Scientist: The target is FlgN, a bacterial flagellar protein, with this sequence: MKNQLRNFIEILKLELDDLQEDIHTLKKICDHKLKDGLITNYVHMENMALYENELHAINSFRDILNETTLEGFESLDKLMHHIDENFKIAMKSCGYAKAGHICIERKMLKVAKYVKGE

The starting binder is a nanobody, numbered sequentially along its chain: QVQLVETGGGLVQPGGSLRLSCTASGFTLSKKIMTWYRQAPGKQRELVAVILKSGDGPNYTDSVRGRFTISRDNTKNMVYLQMNSLKPEDTAVYYCNVLASNSWGQGTQVTVSS

Predicted structure:
Amino acid sequence: MKNQLRNFIEILKLELDDLQEDIHTLKKICDHKLKDGLITNYVHMENMALYENELHAINSFRDILNETTLEGFESLDKLMHHIDENFKIAMKSCGYAKAGHICIERKMLKVAKYVKGE
Amino acid sequence: QVQLVETGGGLVQPGGSLRLSCTASGFTLSKKIMTWYRQAPGKQRELVAVILKSGDGPNYTDSVRGRFTISRDNTKNMVYLQMNSLKPEDTAVYYCNVLASNSWGQGTQVTVSS
């Protein structure tokens, strides 16, 4: 049980790092498209705002993982519930777009299936 | 060592005001999402207010919205809860904490009574 919970957190943090790097790459591509005249300034600004919201969500989620003590959780499902409830609190306070929240939740479910051997 | 200490509680009449303070040591508040929770006798601890790291974006449970204000002073490493128009149902022990932390301090008692 404790190994499963630790593996879940460690793998999830690695998945968040990969997602963050993907978003940084998308921001660089978006900047180059503007410079090359392939998108308007309006489209560039809209895409950059979305990327910044996604980075904010990733950082908030990482903070929640870092603040969560594994001791006292009797199951992975209880741990996931704790993380999800606190992430919802953080996202409601910032007015974050629902799409980014769903992406992170799907990532959490995927990692959970992996550590359960499903 | 990470520590959060709540102060400013007391006895107050309905309609009165109190300002709670939360002092952090061992970590930098500006990097944390901070919360106030309260626990009334015989009830579960409930979220009261949340304030984001460096941006203003406070949110409140419905029963306190418009009466309570959460704020932070990062230079003093402190978080506050200004409580106005207090009601008997606000009677509880109030706790501050970092979001998602299950390490609780002693809290500060607020009692609203005639």
């Amino acid at each position: 049980m404790k190994n499963q919970l630790r593996n879940f957190i460690e793998i999830l943090k690695l998945e968040l790092d990969d997602l963050q790097e993907d978003i940084h790459t998308l921001k660089k591509i978006c900047d180059h498209k503007l410079k090359d005249g392939l998108i308007t300034n309006y489209v560039h600004m809209e895409n950059m705002a979305l990327y910044e919201n996604e980075l904010h969500a990733i950082n908030s989620f990482r903070d929640i993982l870092n603040e969560t003590t594994l001791e006292g959780f009797e199951s992975l499902d209880k741990l996931m519930h704790h993380i999800d409830e606190n992430f919802k609190i953080a996202m409601k306070s910032c007015g974050y777009a629902k799409a980014g929240h769903i992406c992170i939740e799907r990532k959490m479910l995927k990692v959970a299936k992996y550590v359960k051997g499903e | 060592q990470v520590q959060l200490v709540e102060t400013g509680g007391g006895l107050v009449q309905p309609g009165g005001s109190l300002r709670l303070s939360c002092t952090a040591s061992g970590f930098t508040l500006s990097k944390k999402i901070m919360t106030w929770y309260r626990q009334a006798p015989g009830k579960q601890r409930e979220l009261v207010a949340v304030i984001l790291k460096s941006g203003d974006g406070p949110n409140y449970t419905d029963s306190v919205r418009g009466r309570f204000t959460i704020s932070r002073d990062n230079t003093k490493n402190m978080v506050y809860l200004q409580m106005n128009s207090l009601k008997p149902e606000d009677t509880a022990v109030y706790y501050c904490n970092v979001l998602a932390s299950n390490s609780w301090g002693q809290g500060t008692q607020v009692t609203v009574s005639s």

Where does it sit?

Colleague: On a mostly helical surface. Binder L99 and A100 in CDR3 nestle around target I64 and N86, while framework L47 and CDR2 cover target I89, S93 and C94. Binder K32 and K53 form salt bridges with target E67 and D63. Every structure and outcome here comes from prediction, with nothing measured in a lab.

Scientist: Call the best design so far the template. The first mutant has L52M and P58K in CDR2, where L52 rests on target S93 and C94 and P58 has no steady contact. What happens?

Colleague: It is favored by the calculation and becomes the template. M52 keeps both contacts and adds target A90, while K58 grazes S93. Methionine's flexible reach may help, as may replacing a rigid proline, but the two effects can't be separated.

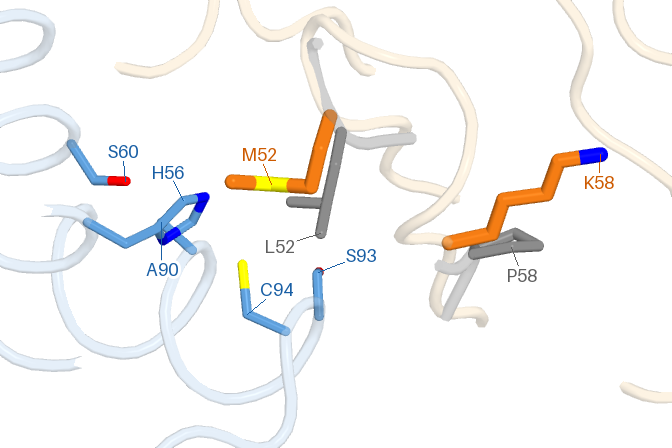
L52M and P58K near target A90, S93 and C94, with old side chains gray, new ones orange and target residues blue. These views use one predicted model apiece and draw its polar contacts as dashes; the description keeps to bonds found in a majority of the models.

Scientist: G57 in CDR2 only brushes target S93. What about G57L?

Colleague: The calculation finds little difference, so the template stays. L57 lies against target C94. There is apparently room for a side chain here, but little reward for it.

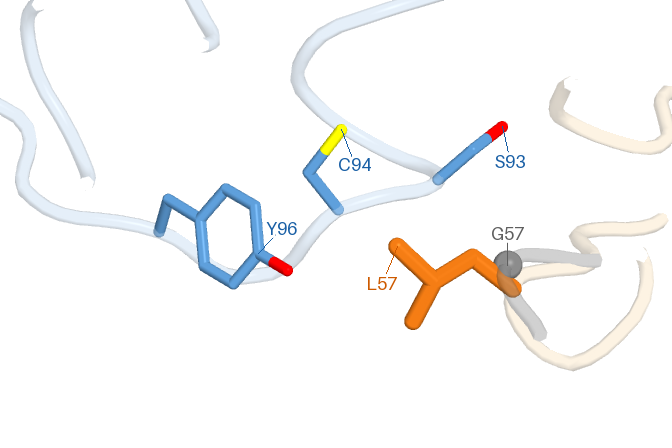
G57L with target S93, C94 and Y96.

Scientist: And N59Y with L99Y? N59 in CDR2 leans on target S93, and L99 on I64, N86, I89 and A90.

Colleague: That pair is strongly disfavored. No reliable pose emerges, so there are no new contacts to read. Tyrosine may be too bulky for the largely nonpolar patch that leucine fills, though either mutation could be responsible.

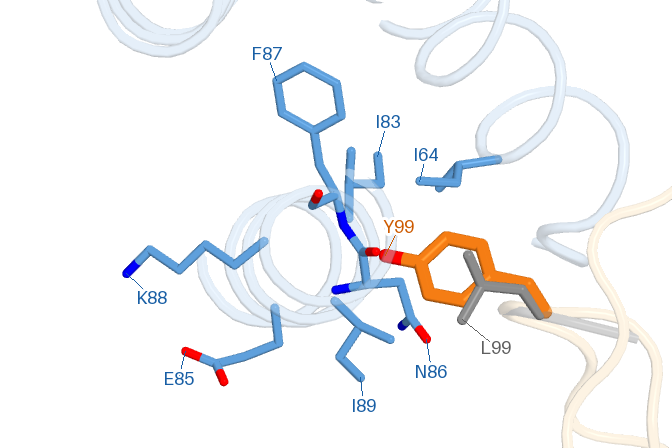
L99Y overlaid on the template's pose, near target I64, N86 and I89.

Scientist: K58 lightly touches target S93. How does K58H fare?

Colleague: The calculation disfavors it heavily. H58 still grazes S93, and binder M52 loses target A90. The ring might disturb the loop, but such small contact changes don't explain so large a drop.

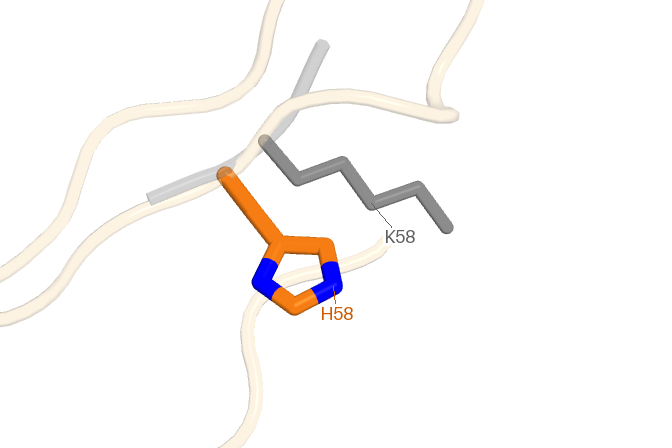
K58H, with no target residue close enough to be drawn.

Scientist: In CDR3, N102 skims target F73 and H82. What does N102H do?

Colleague: It is sharply disfavored. H102 settles against F73 and hydrogen-bonds to H82, but the pose shifts, and binder M52 and L99 both lose target A90. New contacts at the edge seem to come at the expense of the central fit.

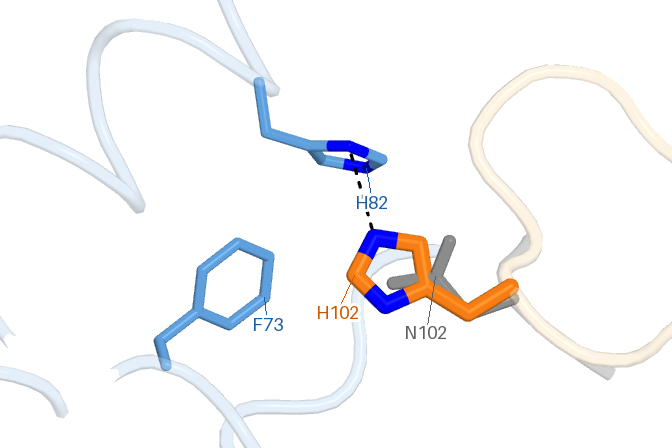
N102H beside target F73 and H82.

Scientist: Suppose N102T takes that position, together with I33P in CDR1, where I33 just reaches target S60 and D63.

Colleague: This mutant is strongly disfavored too, and the model can't place it with confidence. Proline could distort the backbone beside binder K32, or threonine could unsettle CDR3. The pair doesn't reveal which.

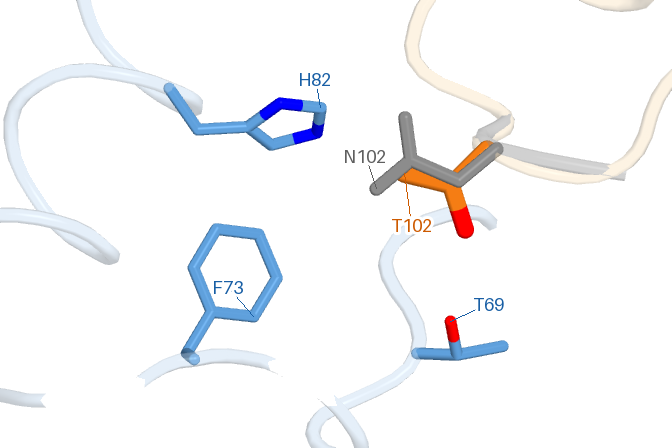
N102T overlaid on the template's pose, near target T69, F73 and H82.

Scientist: What about L99M alone, at the leucine that meets target I64, N86, I89 and A90?

Colleague: The calculation disfavors it by a wide margin and yields no dependable pose. Methionine is hydrophobic and similar in size, so those properties aren't enough. Leucine's branched shape probably matters, which would fit the tyrosine result as well.

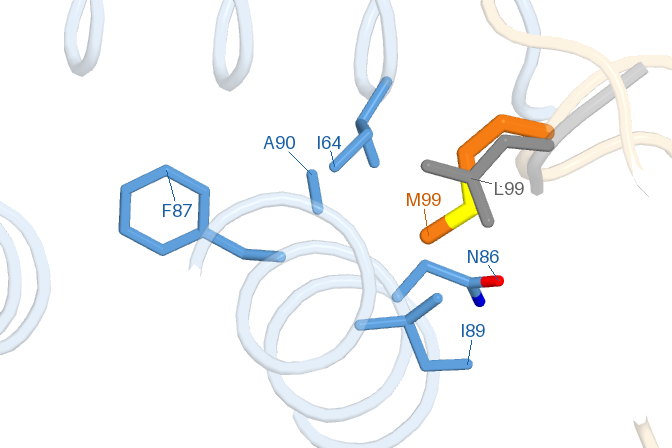
L99M overlaid on the template's pose, among target I64, N86, I89 and A90.

Scientist: In CDR2, V50 sits against target I89, and N59 against S93. How do V50I and N59S go together?

Colleague: They are heavily disfavored, and the placement becomes uncertain. Isoleucine's extra carbon may crowd I89, or serine may be too short to stand in for asparagine. Neither can be blamed individually.

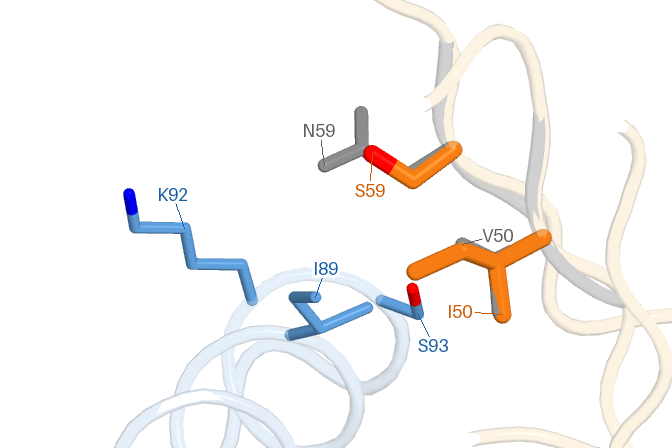
V50I and N59S overlaid on the template's pose, near target I89, K92 and S93.

Scientist: A100 touches target I64 and N86, and its backbone hydrogen-bonds to H82 and N86. What follows from A100V?

Colleague: A mutant that is strongly disfavored, with no trustworthy pose. Those hydrogen bonds hold the main chain close to the target, probably leaving room for little more than alanine's methyl group.

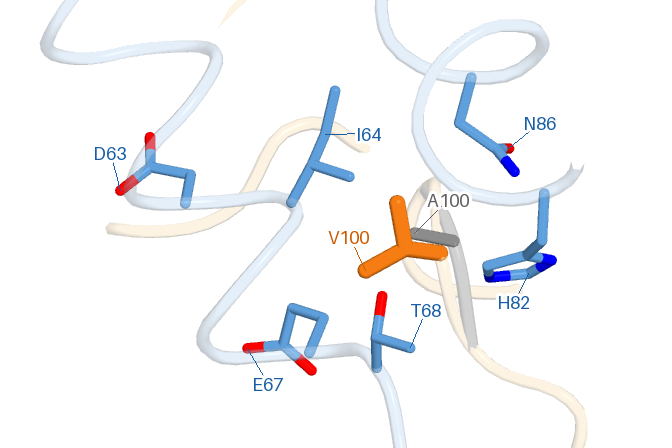
A100V overlaid on the template's pose, near target I64, H82 and N86.

Scientist: S54 in CDR2 has no steady contact with the target. What does S54N give?

Colleague: The calculation favors it, making this the new template. N54 has no steady contact either, but binder D56 gains a hydrogen bond to target Y96, and binder N59 gains one to the backbone of target K92. Binder M52 lets go of target C94. Asparagine often stabilizes turns, so it may work indirectly by setting the loop's shape.

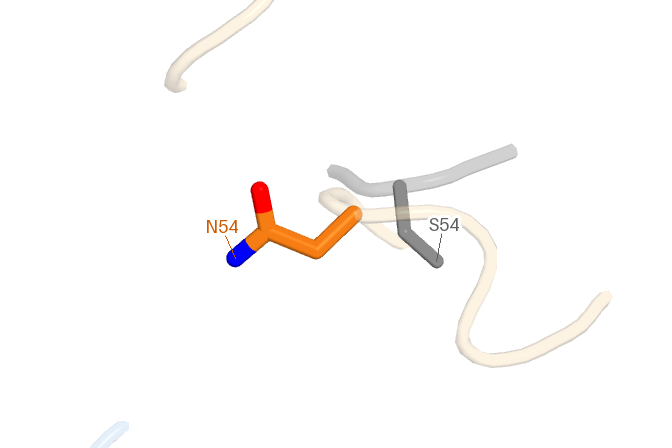
S54N, with no target residue close enough to be drawn.

Scientist: Binder D56 now rests on target Y96 as well as bonding to it, and G57 still brushes S93. What about D56W with G57Q?

Colleague: The calculation rates that about level, so neither is kept. W56 finds no steady partner, while Q57 hydrogen-bonds to target H56 and joins binder M52 against C94. Binder V50 loses its packing on target S93, and K58 and N59 lose their hydrogen bonds to the target's backbone. The gains and losses appear to cancel.

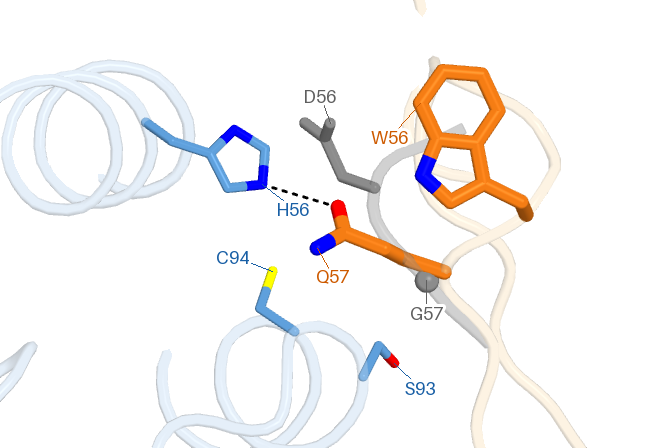
D56W and G57Q near target H56, S93 and C94, with the old binder overlaid on the new pose.

Scientist: Back to A100, tucked against target I64 and N86 with its backbone bonded to H82 and N86. And A100E?

Colleague: It is severely disfavored, and no convincing pose is found. As with valine, lack of space is the likely cause. Glutamate would also bring a negative charge near target E67.

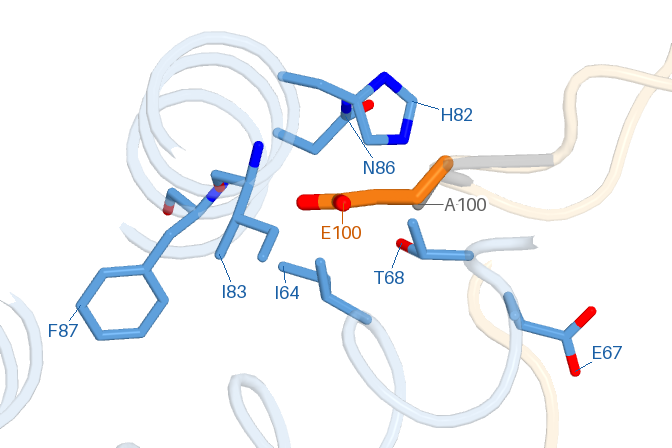
A100E overlaid on the template's pose, near target I64, E67, H82 and N86.

Scientist: In this template, K58 shares a main-chain hydrogen bond with target S93. How is K58T received?

Colleague: It is neither favored nor disfavored, and lysine stays. T58 makes the same bond, which needs no side-chain atoms, so the positive charge looks dispensable. Still, histidine's result on the earlier template warns that not every residue suits this position.

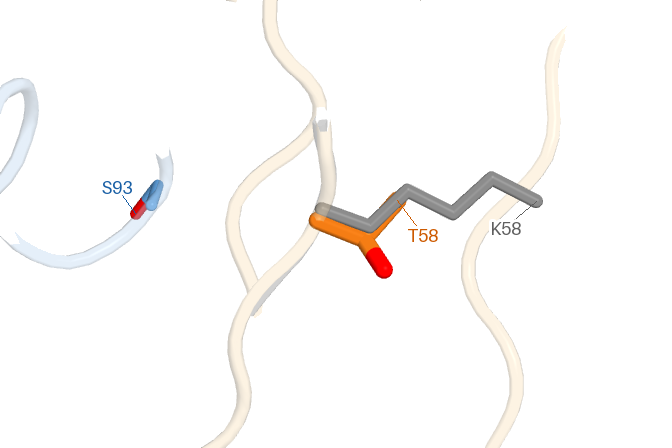
K58T beside target S93.

Scientist: Take G57A with L99R. G57 grazes target S93, and L99 fills the patch of I64, N86, I89 and A90.

Colleague: The calculation strongly disfavors them and can't settle on a pose. Arginine is the likelier culprit, since it puts a long, charged side chain on a mostly nonpolar surface and position 57 accepts larger residues than alanine. With both changed, that remains an inference.

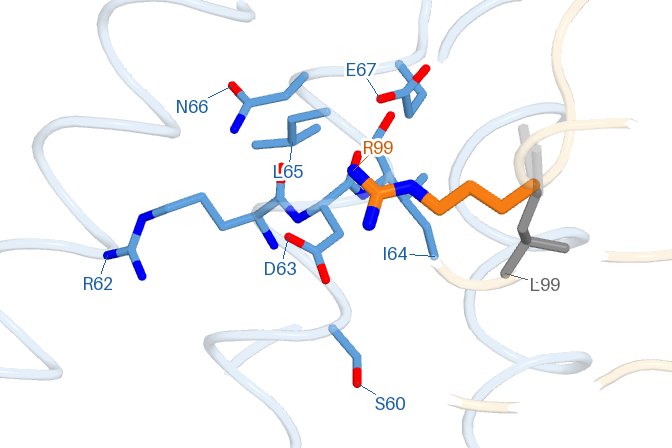
L99R overlaid on the template's pose, near target D63, I64 and E67.

Scientist: N102 now has just a glancing contact with target T69. What of N102Y?

Colleague: It is disfavored by a large margin, without a credible pose. The ring may push CDR3 out of place, as histidine seems to. That would not explain the threonine mutant, though it also carries I33P.

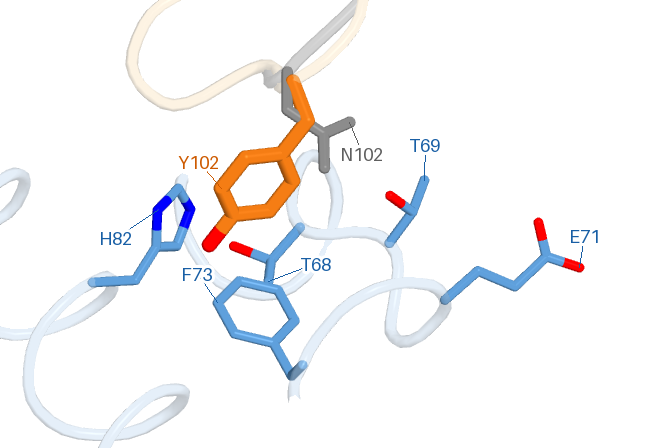
N102Y overlaid on the template's pose, near target T69, F73 and H82.

Scientist: K32 in CDR1 forms the salt bridge with target E67, which S101 in CDR3 lightly touches. How about K32L with S101R?

Colleague: The combination is heavily disfavored, and its pose is unresolved. Leucine can't pair with a carboxylate, and arginine at 101 apparently doesn't compensate. It could even add crowding of its own.

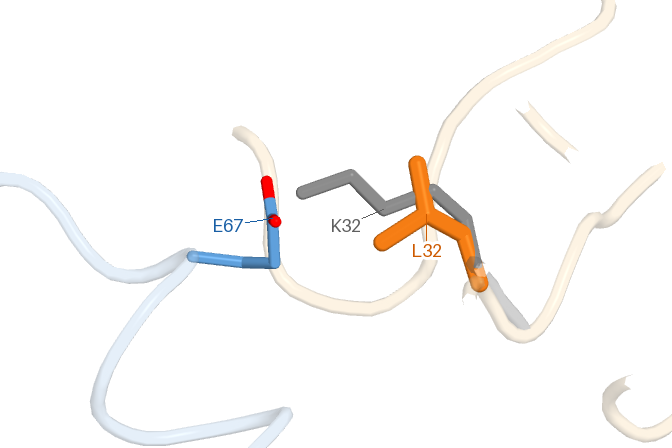
K32L overlaid on the template's pose, beside target E67.

Scientist: And I33V with D56R? I33 skims target S60 and D63, while binder D56 lies against Y96 and hydrogen-bonds to it.

Colleague: Strongly disfavored by the calculation, with no reliable placement. Losing Y96 may not be the whole reason, because the D56W mutant loses it and holds level. The charge reversal could matter, or I33 may support the nanobody's loops.

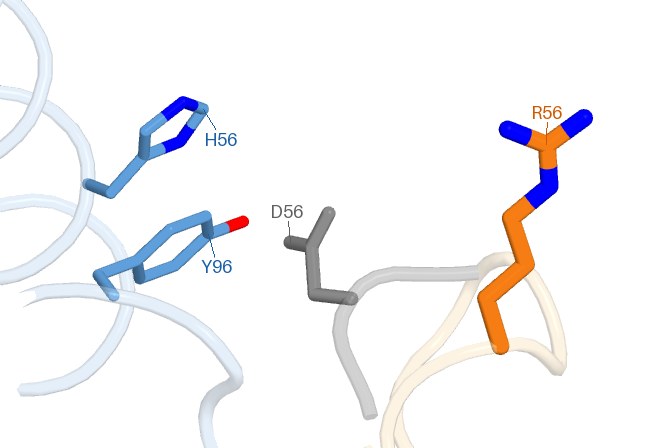
D56R overlaid on the template's pose, near target H56 and Y96.

Scientist: Which design comes out best overall?

Colleague: The one carrying L52M, S54N and P58K. It is strongly favored over the start, and its predicted interface is confident. Its sequence is: QVQLVETGGGLVQPGGSLRLSCTASGFTLSKKIMTWYRQAPGKQRELVAVIMKNGDGKNYTDSVRGRFTISRDNTKNMVYLQMNSLKPEDTAVYYCNVLASNSWGQGTQVTVSS

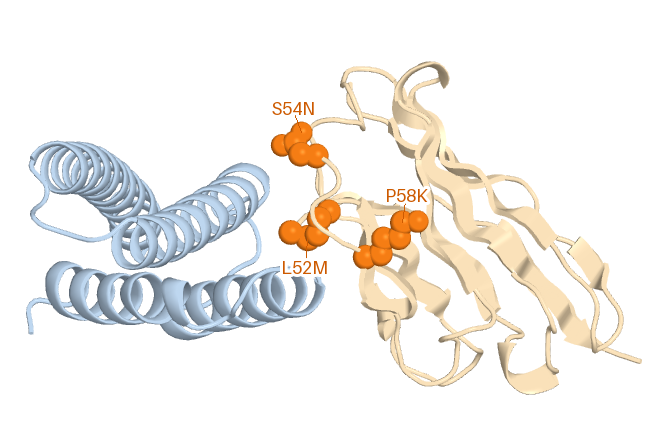
The whole final complex, with the target pale blue, the binder pale orange and side chains that differ from the start as orange spheres.

Scientist: So what does this target want from a binder?

Colleague: The predictions favor a closely fitted CDR3. That means leucine at 99 on target I64, N86, I89 and A90, and a small alanine at 100 that lets the backbone reach target H82 and N86. Binder V98 rests on target E67, with L47 and V50 covering I89. The best design also keeps lysines at 32 and 53 opposite target E67 and D63, though neither is tested alone.

The gains come from CDR2. The calculation favors flexible M52 over target A90 and S93, introduced together with K58, and asparagine at 54. In that loop, binder D56 hydrogen-bonds to target Y96, and K58's backbone and N59 to the target's main chain at S93 and K92. Position 57 tolerates larger residues, and 58 accepts threonine.

The predictions argue against replacing L99, enlarging A100, or putting histidine at 58 or a ring at 102. They also suggest caution at 32, 33, 50, 59 and 101, where mutations are disfavored but only ever seen in pairs.